Biochemist: The nanobody discussed here covers a largely greasy surface of a DUF370 domain-containing protein from Fictibacillus, made of helices, neighboring strands and a few loop residues. Structures and binding verdicts alike are computed from models, not measured. Numbering simply runs along each chain.
Target sequence: MLIHLGEDEVIPSKEILAIMDYASFTASALAKGFLSLQQEKKSLTSLCDAQPKSVVITDRQIYLSPLSAATLKKRAEDKGFLGQSWSLK
Starting nanobody: QVQLVESGGGLVQAGGSLRLSCAASGYTSSIFIMGWYRQAPGKERELVAGILSVGGITYYADSVKGRFTISRDNAKNTVYLQMNSLKPEDTAVYYCAAVSFSRLSYEYWGQGTQVTVSS

Computed backbone of the complex, before any changes:
Amino acid sequence: MLIHLGEDEVIPSKEILAIMDYASFTASALAKGFLSLQQEKKSLTSLCDAQPKSVVITDRQIYLSPLSAATLKKRAEDKGFLGQSWSLK
Amino acid sequence: QVQLVESGGGLVQAGGSLRLSCAASGYTSSIFIMGWYRQAPGKERELVAGILSVGGITYYADSVKGRFTISRDNAKNTVYLQMNSLKPEDTAVYYCAAVSFSRLSYEYWGQGTQVTVSS
């Protein structure tokens, strides 16, 4: 099942390891460091020009999405495979 | 609420190895990231390595990639930093850090452990 992350980016829902609120994630220096290192390695894809609303973690890529974590979780639940554990809890 | 206890620092010759340990205690179930920073005299604190609880994903600064390995023992809530092929440039105070994500994002820090690499 494919999940739209915003713009034209679509990924398989089974590849998603976590979906987190961007502001909450970046409140931590350790988490900011993770994003910076992924950007330096070109393993981070931003799907928005303005402030992102969510961080989507997969085992190959990290996405910054203009859609909220709640919206993306809803899309994954509506279209995705059940049984995945999400970090929003 | 979370306490981090570091060990394993010391003095070692260039080319040598050390293993740092960081044991987490307290309310550890919401910890999402654990990792290591270091700070050398007169330099900014820099991220060295981290490990996410999801998928066991690890990440490293370029300066240590291939020489350092971060790992986690889930049963002991302990994170390790295996440091091989040490260089004098690795001399710093190494800090363990953890981030929890439950209702709020909280960051926890250890006291730091000195690593000194002599040439």
Which residues meet?

Structural biologist: On the target, F25, L30, A31, F34 and L37 offer helical grease, L17, M20 and I57 add strand residues, and S28, D59 and R60 bring polarity. The binder meets them with F32 and I33 in CDR1, L52, V54 and Y59 in CDR2, and V99, F101, S105 and E107 in CDR3, helped by framework residues such as Y37.

Biochemist: Take the variant M34→I with E107→M. In CDR1, M34 only grazes the target's L30. In CDR3, E107 hydrogen-bonds to the target's S28 and to the backbone of A29 and L30, and packs against S28. What happens?

Structural biologist: The pair is predicted to be damaging, so the starting nanobody remains the best design so far. The model finds no reliable placement, leaving no new contacts to read. Methionine cannot replace glutamate's charge and hydrogen bonds, which may be the problem, but the two mutations are not separated.

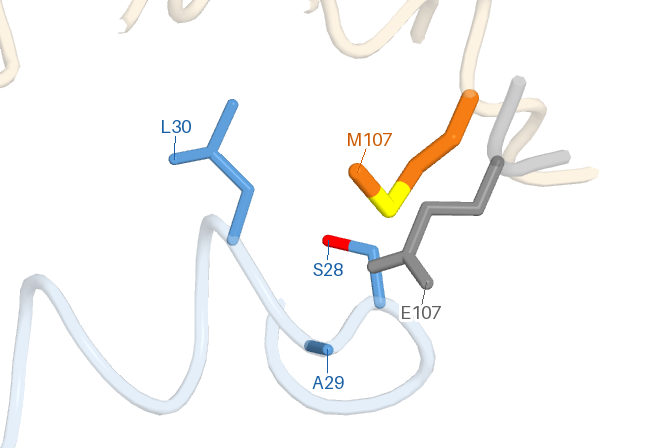
Close-up of E107→M, with the old side chain gray, the new one orange and the target's S28, A29 and L30 blue. Dashes in these pictures mark polar contacts in a single prediction; the text follows the consensus of the predictions, so the two can differ.

Biochemist: What about L52→P with E107→L? L52, in CDR2, packs against the target's F34 and I57, and E107 has the contacts just described.

Structural biologist: This variant is strongly disfavored by the calculation and is not kept. Again the pose is unreliable. Leucine, like methionine, lacks the charge of E107, a plausible contributor, though proline at 52 could be equally to blame.

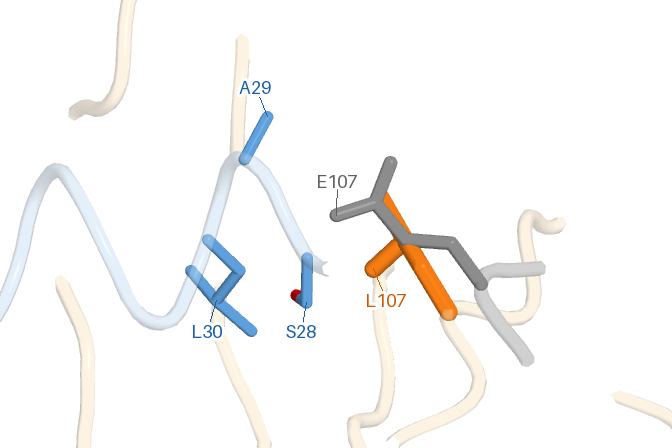
Close-up of E107→L beside the target's S28, A29 and L30.

Biochemist: Next, S53→T alone. S53 sits in CDR2 and has no lasting contact with the target.

Structural biologist: The mutation is predicted to be tolerated, with no clear change in affinity, and the best design so far stays as it was. T53 has no lasting contact either, while the binder's Y37 now also packs on the target's A29. A small change away from the target probably has little to alter.

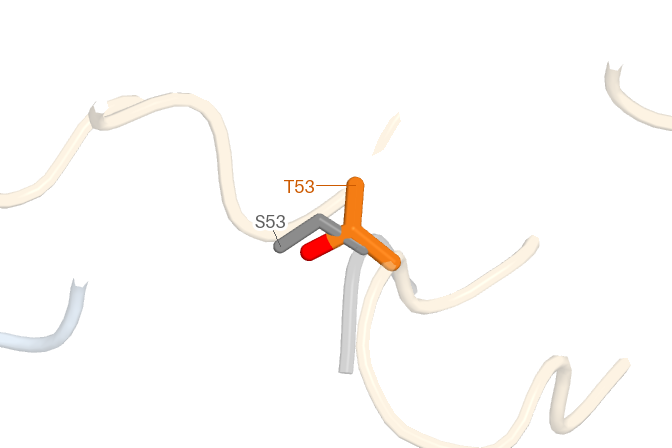
Close-up of S53→T, with no target residue close enough to be drawn.

Biochemist: Now Y59→W with E107→R. Y59, in CDR2, packs on the target's F34 and L37 and hydrogen-bonds to the backbone of L30. E107 still holds S28, A29 and L30.

Structural biologist: Together they are expected to reduce affinity severely, so neither is carried forward. No trustworthy pose emerges. Arginine reverses the charge at 107, a likely source of trouble, but the tryptophan's share is unknown.

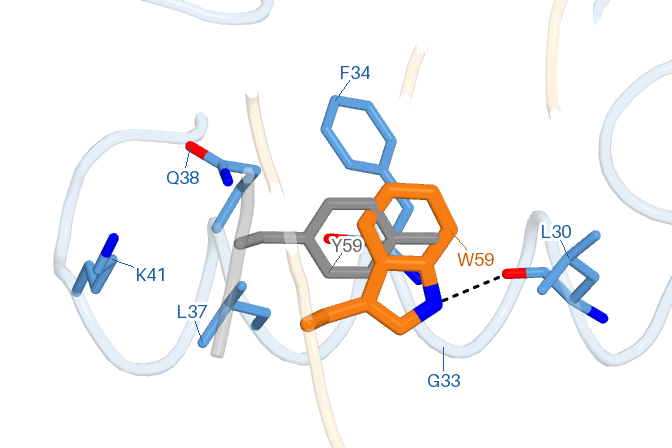
Close-up of Y59→W near the target's L30, G33, F34, L37, Q38 and K41.

Biochemist: Consider A97→L. A97 is in CDR3 and just brushes the target's L30.

Structural biologist: Predicted affinity is essentially unchanged, and the mutation is not kept. L97 does pack on the target's L30, as a larger greasy side chain can, but E107 loses its hydrogen bond to that residue's backbone. The gain and the loss may cancel.

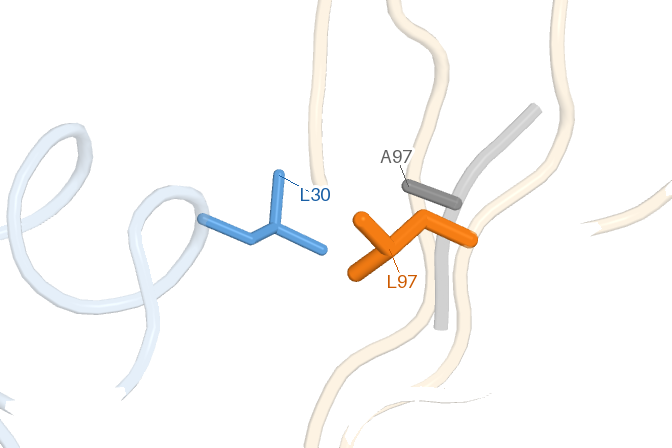
Close-up of A97→L beside the target's L30.

Biochemist: M34→P comes by itself. M34 has only that faint touch on the target's L30.

Structural biologist: Even so, the mutation is predicted to be strongly damaging, and M34 stays. The model cannot place the variant with confidence. Since M34 contributes little direct contact, the harm more likely comes from proline's rigidity disturbing CDR1.

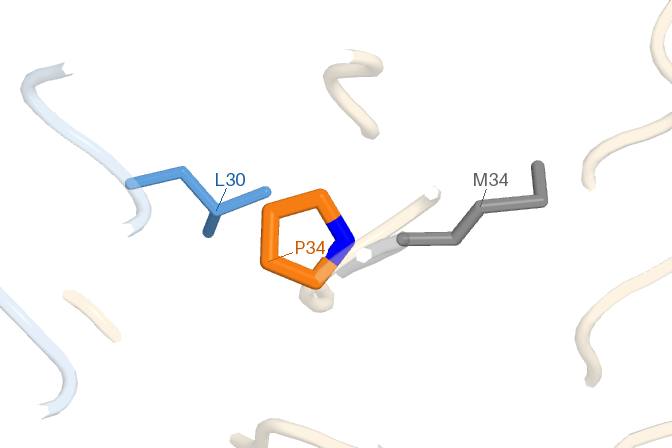
Close-up of M34→P laid onto the earlier design's pose, with the target's L30 drawn.

Biochemist: And E107→S, with nothing else changed? The glutamate's hydrogen bonds to S28, A29 and L30 are at stake.

Structural biologist: The calculation disfavors it, and E107 is retained. S107 merely brushes the target's S28. Elsewhere, F32 loses A18, F101 loses F25 and S105 loses its hydrogen bond to the backbone of S24, although the binder's L104 gains M20 and S24. Serine is probably too short and lacks the charge. Here the loss belongs to position 107 alone.

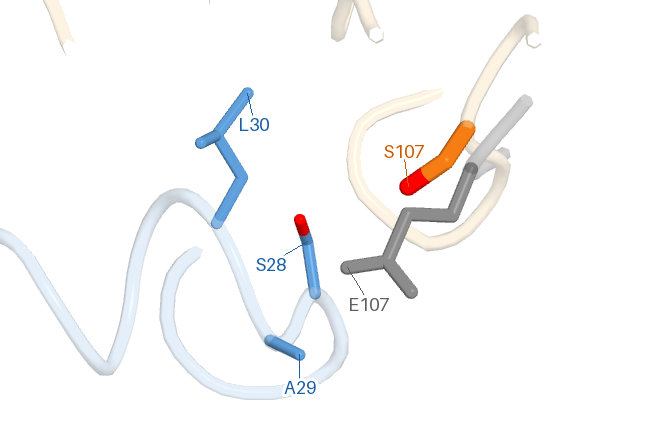
Close-up of E107→S beside the target's S28, A29 and L30.

Biochemist: Move to CDR1 with F32→N. F32 packs against the target's A18, M20, F25 and I57.

Structural biologist: Affinity is expected to fall, so F32 stays in the best design so far. The new pose is too uncertain to give contacts. A small polar side chain is presumably a poor match for a greasy patch that an aromatic ring had covered.

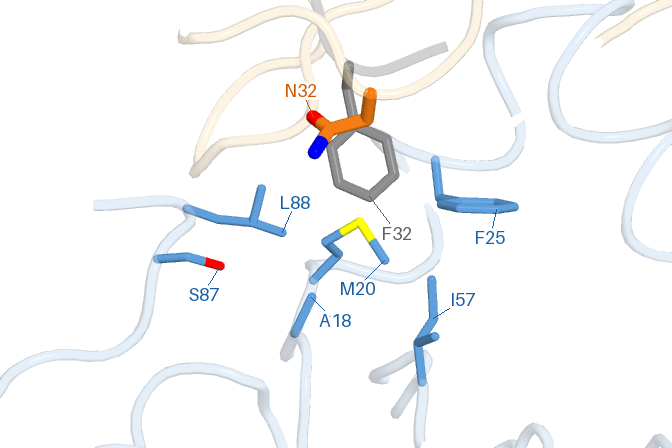
Close-up of F32→N near the target's A18, M20, F25, I57, S87 and L88.

Biochemist: Then V99→L with E107→Y. Both are in CDR3: V99 packs on the target's S28 and L30, close to where E107 makes its hydrogen bonds.

Structural biologist: The variant is predicted to be strongly damaging and is dropped. It has no dependable pose. Tyrosine can hydrogen-bond but lacks glutamate's negative charge, which may matter here. Whether V99→L helps or hurts cannot be told.

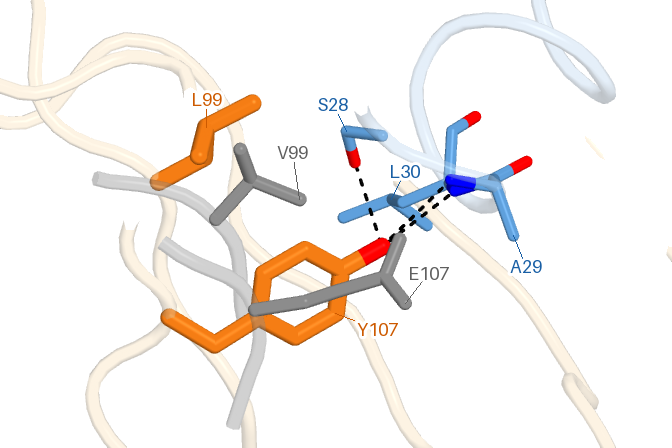
Close-up of V99→L and E107→Y beside the target's S28, A29 and L30.

Biochemist: Suppose the charge is kept: V54→I with E107→D. V54, in CDR2, packs on the target's L17.

Structural biologist: That pair is also expected to reduce affinity, and the design is unchanged. I54 still packs on L17. D107 keeps its hydrogen bonds to S28 and the backbone of L30, but loses the one to A29 and the packing on S28. The knock-on changes at F32, F101, S105 and L104 match those seen with serine. Aspartate's shorter side chain may explain the shortfall, though V54→I is not ruled out.

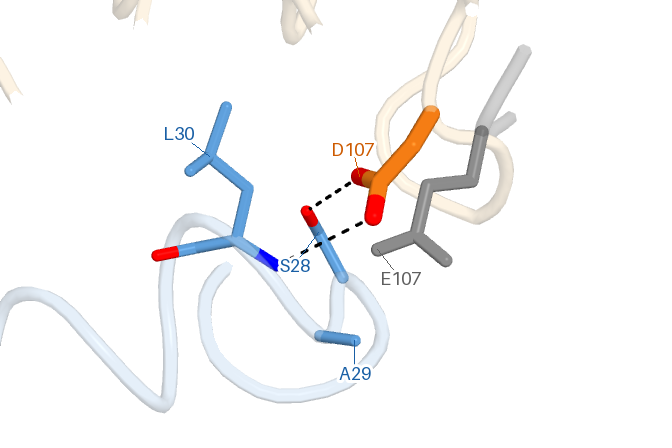
Close-up of E107→D beside the target's S28, A29 and L30.

Biochemist: Back to CDR1 for F32→R, replacing the ring that covers A18, M20, F25 and I57.

Structural biologist: This one is predicted to be damaging, and F32 is kept. R32 turns to other target residues, hydrogen-bonding to the backbone of L88 and packing on L88 and K89. As with asparagine, the greasy patch loses its aromatic cover, which probably outweighs the new contacts.

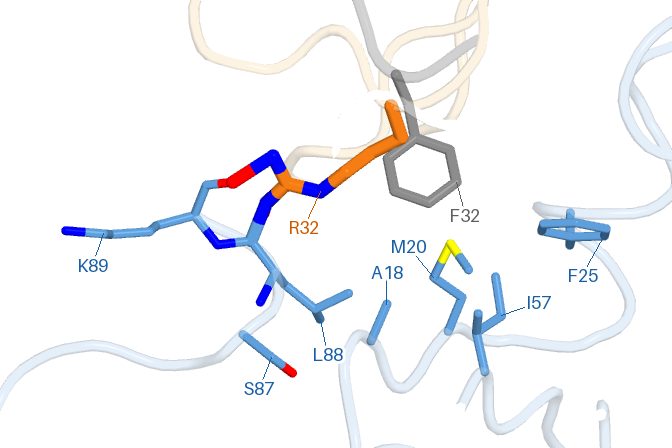
Close-up of F32→R near the target's A18, M20, F25, I57, S87, L88 and K89.

Biochemist: How about L52→F, a larger greasy residue where leucine packs on the target's F34 and I57?

Structural biologist: The calculation disfavors the swap, so L52 remains. F52 keeps both contacts and even adds the target's I62. The contacts therefore do not explain the result.

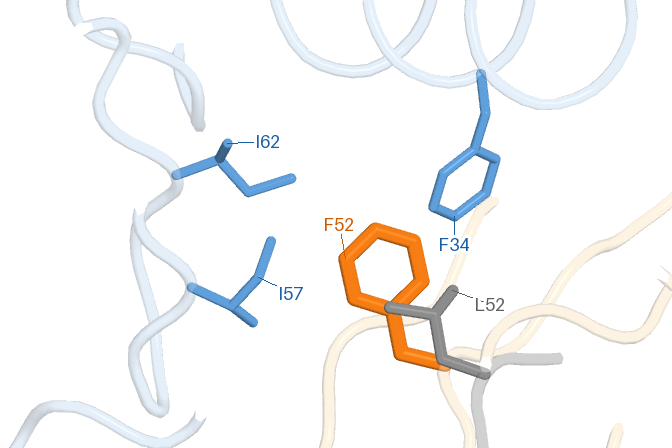
Close-up of L52→F near the target's F34, I57 and I62.

Biochemist: Now G56→H with S105→T. G56, in CDR2, has no lasting contact, while S105, in CDR3, hydrogen-bonds to the backbone of the target's S24.

Structural biologist: The pair is predicted to be advantageous, and both mutations are carried into the best design so far. H56 hydrogen-bonds to the target's D59 through both backbone and side chain, and packs on D59 and R60. T105 keeps the bond to S24 and adds packing on A27. Nearby, the binder's I57 reaches the target's Q61, and the backbone of the binder's T58 hydrogen-bonds to Q38. Histidine's polar ring plausibly suits acidic D59, but the credit cannot be divided.

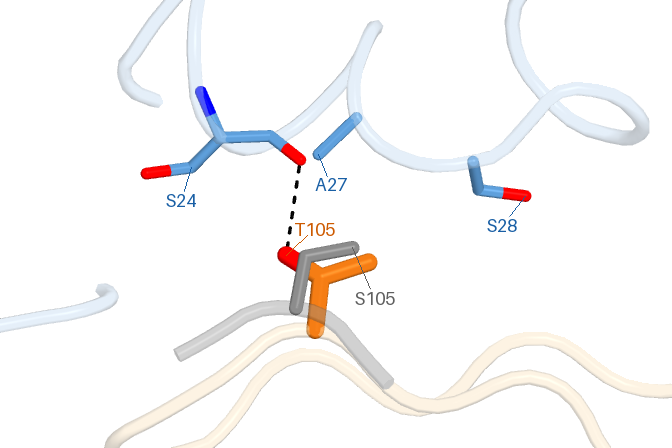
Close-up of S105→T near the target's S24, A27 and S28.

Biochemist: On that design, try G50→I with V54→L. In CDR2, G50 brushes the target's F34 and V54 packs on L17.

Structural biologist: Predicted affinity drops, and neither mutation is kept. I50 packs on the target's L30 and F34, but L54 only skims L17 and S85. The binder's I57 picks up L17, while H56 loses its hydrogen bonds to D59. The added bulk may disturb CDR2, though which mutation matters more is unresolved.

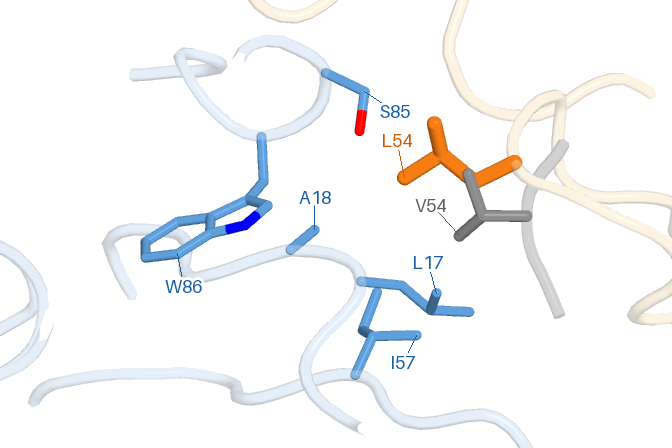
Close-up of V54→L near the target's L17, A18, I57, S85 and W86.

Biochemist: What does F101→I do? In the best design so far, F101 in CDR3 packs on the target's M20, S24 and F25.

Structural biologist: It is expected to enhance affinity, so I101 is carried forward. I101 itself packs only on M20. Around it, Y59 hydrogen-bonds to the backbone of L30, I33 gains F34 and L47 gains L30, while F32 loses A18, I33 loses F25 and V99 loses S28. A smaller side chain may let its neighbors resettle, but such mixed contacts do not fully account for the gain.

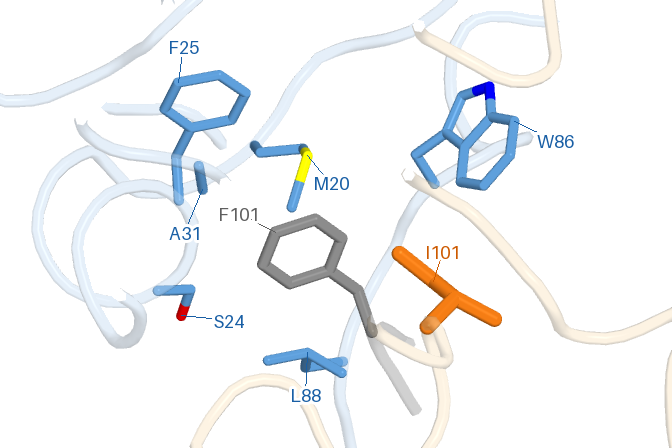
Close-up of F101→I near the target's M20, S24, F25, A31, W86 and L88.

Biochemist: Next is H56→Y with I101→V. H56 has its hydrogen bonds to the target's D59 and packing on D59 and R60, and I101 packs on M20.

Structural biologist: The double variant is predicted to be damaging, and H56 and I101 stay. Y56 keeps the backbone pairing and packing with D59 but loses the side-chain hydrogen bond and R60. V101 packs on M20 and S24, and L47 loses L37. The lost polar contact at D59 is a reasonable suspect, but valine's effect is not isolated.

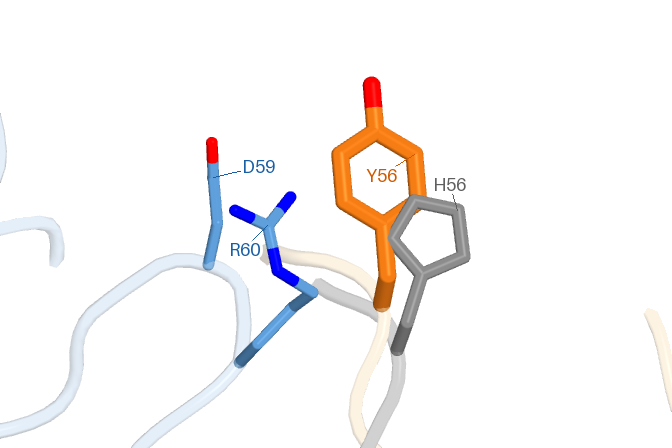
Close-up of H56→Y beside the target's D59 and R60.

Biochemist: And I33→L with S53→T? I33, in CDR1, packs on the target's L30, A31 and F34, and S53 still touches nothing steadily.

Structural biologist: Together they are favored by the calculation, and both enter the best design so far. L33 packs on A31 and F34, and T53 remains without lasting contact. The pose shifts: F32 gains A31 but loses the target's I57, the binder's I57 gains Q38, the backbone of the binder's T58 hydrogen-bonds to K41, and L47 loses L30 and L37. Because S53→T alone made no clear difference in the starting design, leucine is the likelier contributor, but that is not proven here.

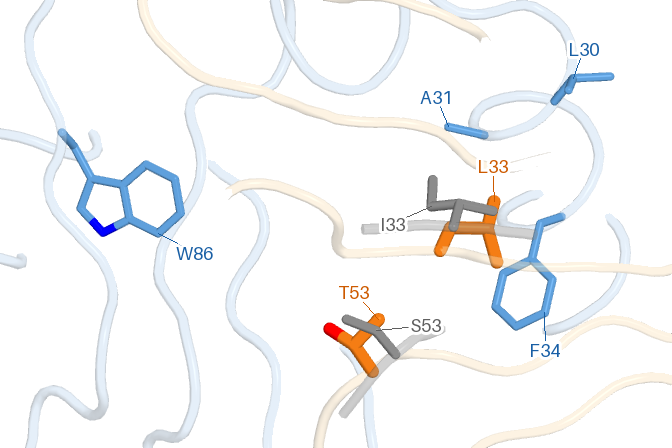
Close-up of I33→L and S53→T near the target's L30, A31, F34 and W86.

Biochemist: Which design ends up best overall, and what separates it from the start?

Structural biologist: It is this last one, carrying I33→L, S53→T, G56→H, F101→I and S105→T. Its predicted affinity is far better than the starting design's, although whether it really binds is unknown.
Final nanobody: QVQLVESGGGLVQAGGSLRLSCAASGYTSSIFLMGWYRQAPGKERELVAGILTVGHITYYADSVKGRFTISRDNAKNTVYLQMNSLKPEDTAVYYCAAVSISRLTYEYWGQGTQVTVSS

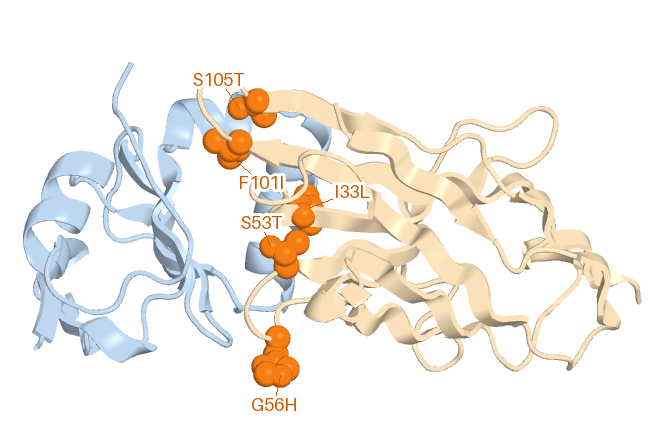
The whole final complex, with the target pale blue, the binder pale orange and the side chains that differ from the start as orange spheres.

Biochemist: So what does this target want from a binder?

Structural biologist: The predictions favor a long, acidic side chain at 107, reaching the target's S28, A29 and L30. Every replacement tried there comes out worse, though only serine is tested alone. They favor an aromatic ring at 32 against M20 and F25, where polar asparagine and charged arginine both fail. At 52, leucine facing F34 and I57 is preferred to phenylalanine, and extra contact does not rescue the larger ring.

Biochemist: And the positions that changed?

Structural biologist: A medium-sized greasy residue suits 101 near M20: isoleucine beats phenylalanine, while valine is tested only alongside H56→Y. Histidine at 56, facing D59, and threonine at 105, near S24 and A27, are favored as a pair. Leucine at 33, against A31 and F34, is promising but arrived with S53→T. As for what to avoid, proline at 34 is the clearest case, even though M34 hardly touches the target. Added bulk at 50 and 54 together also looks unwise, and the tryptophan at 59 and leucine at 99 remain unresolved because each came with a change at E107.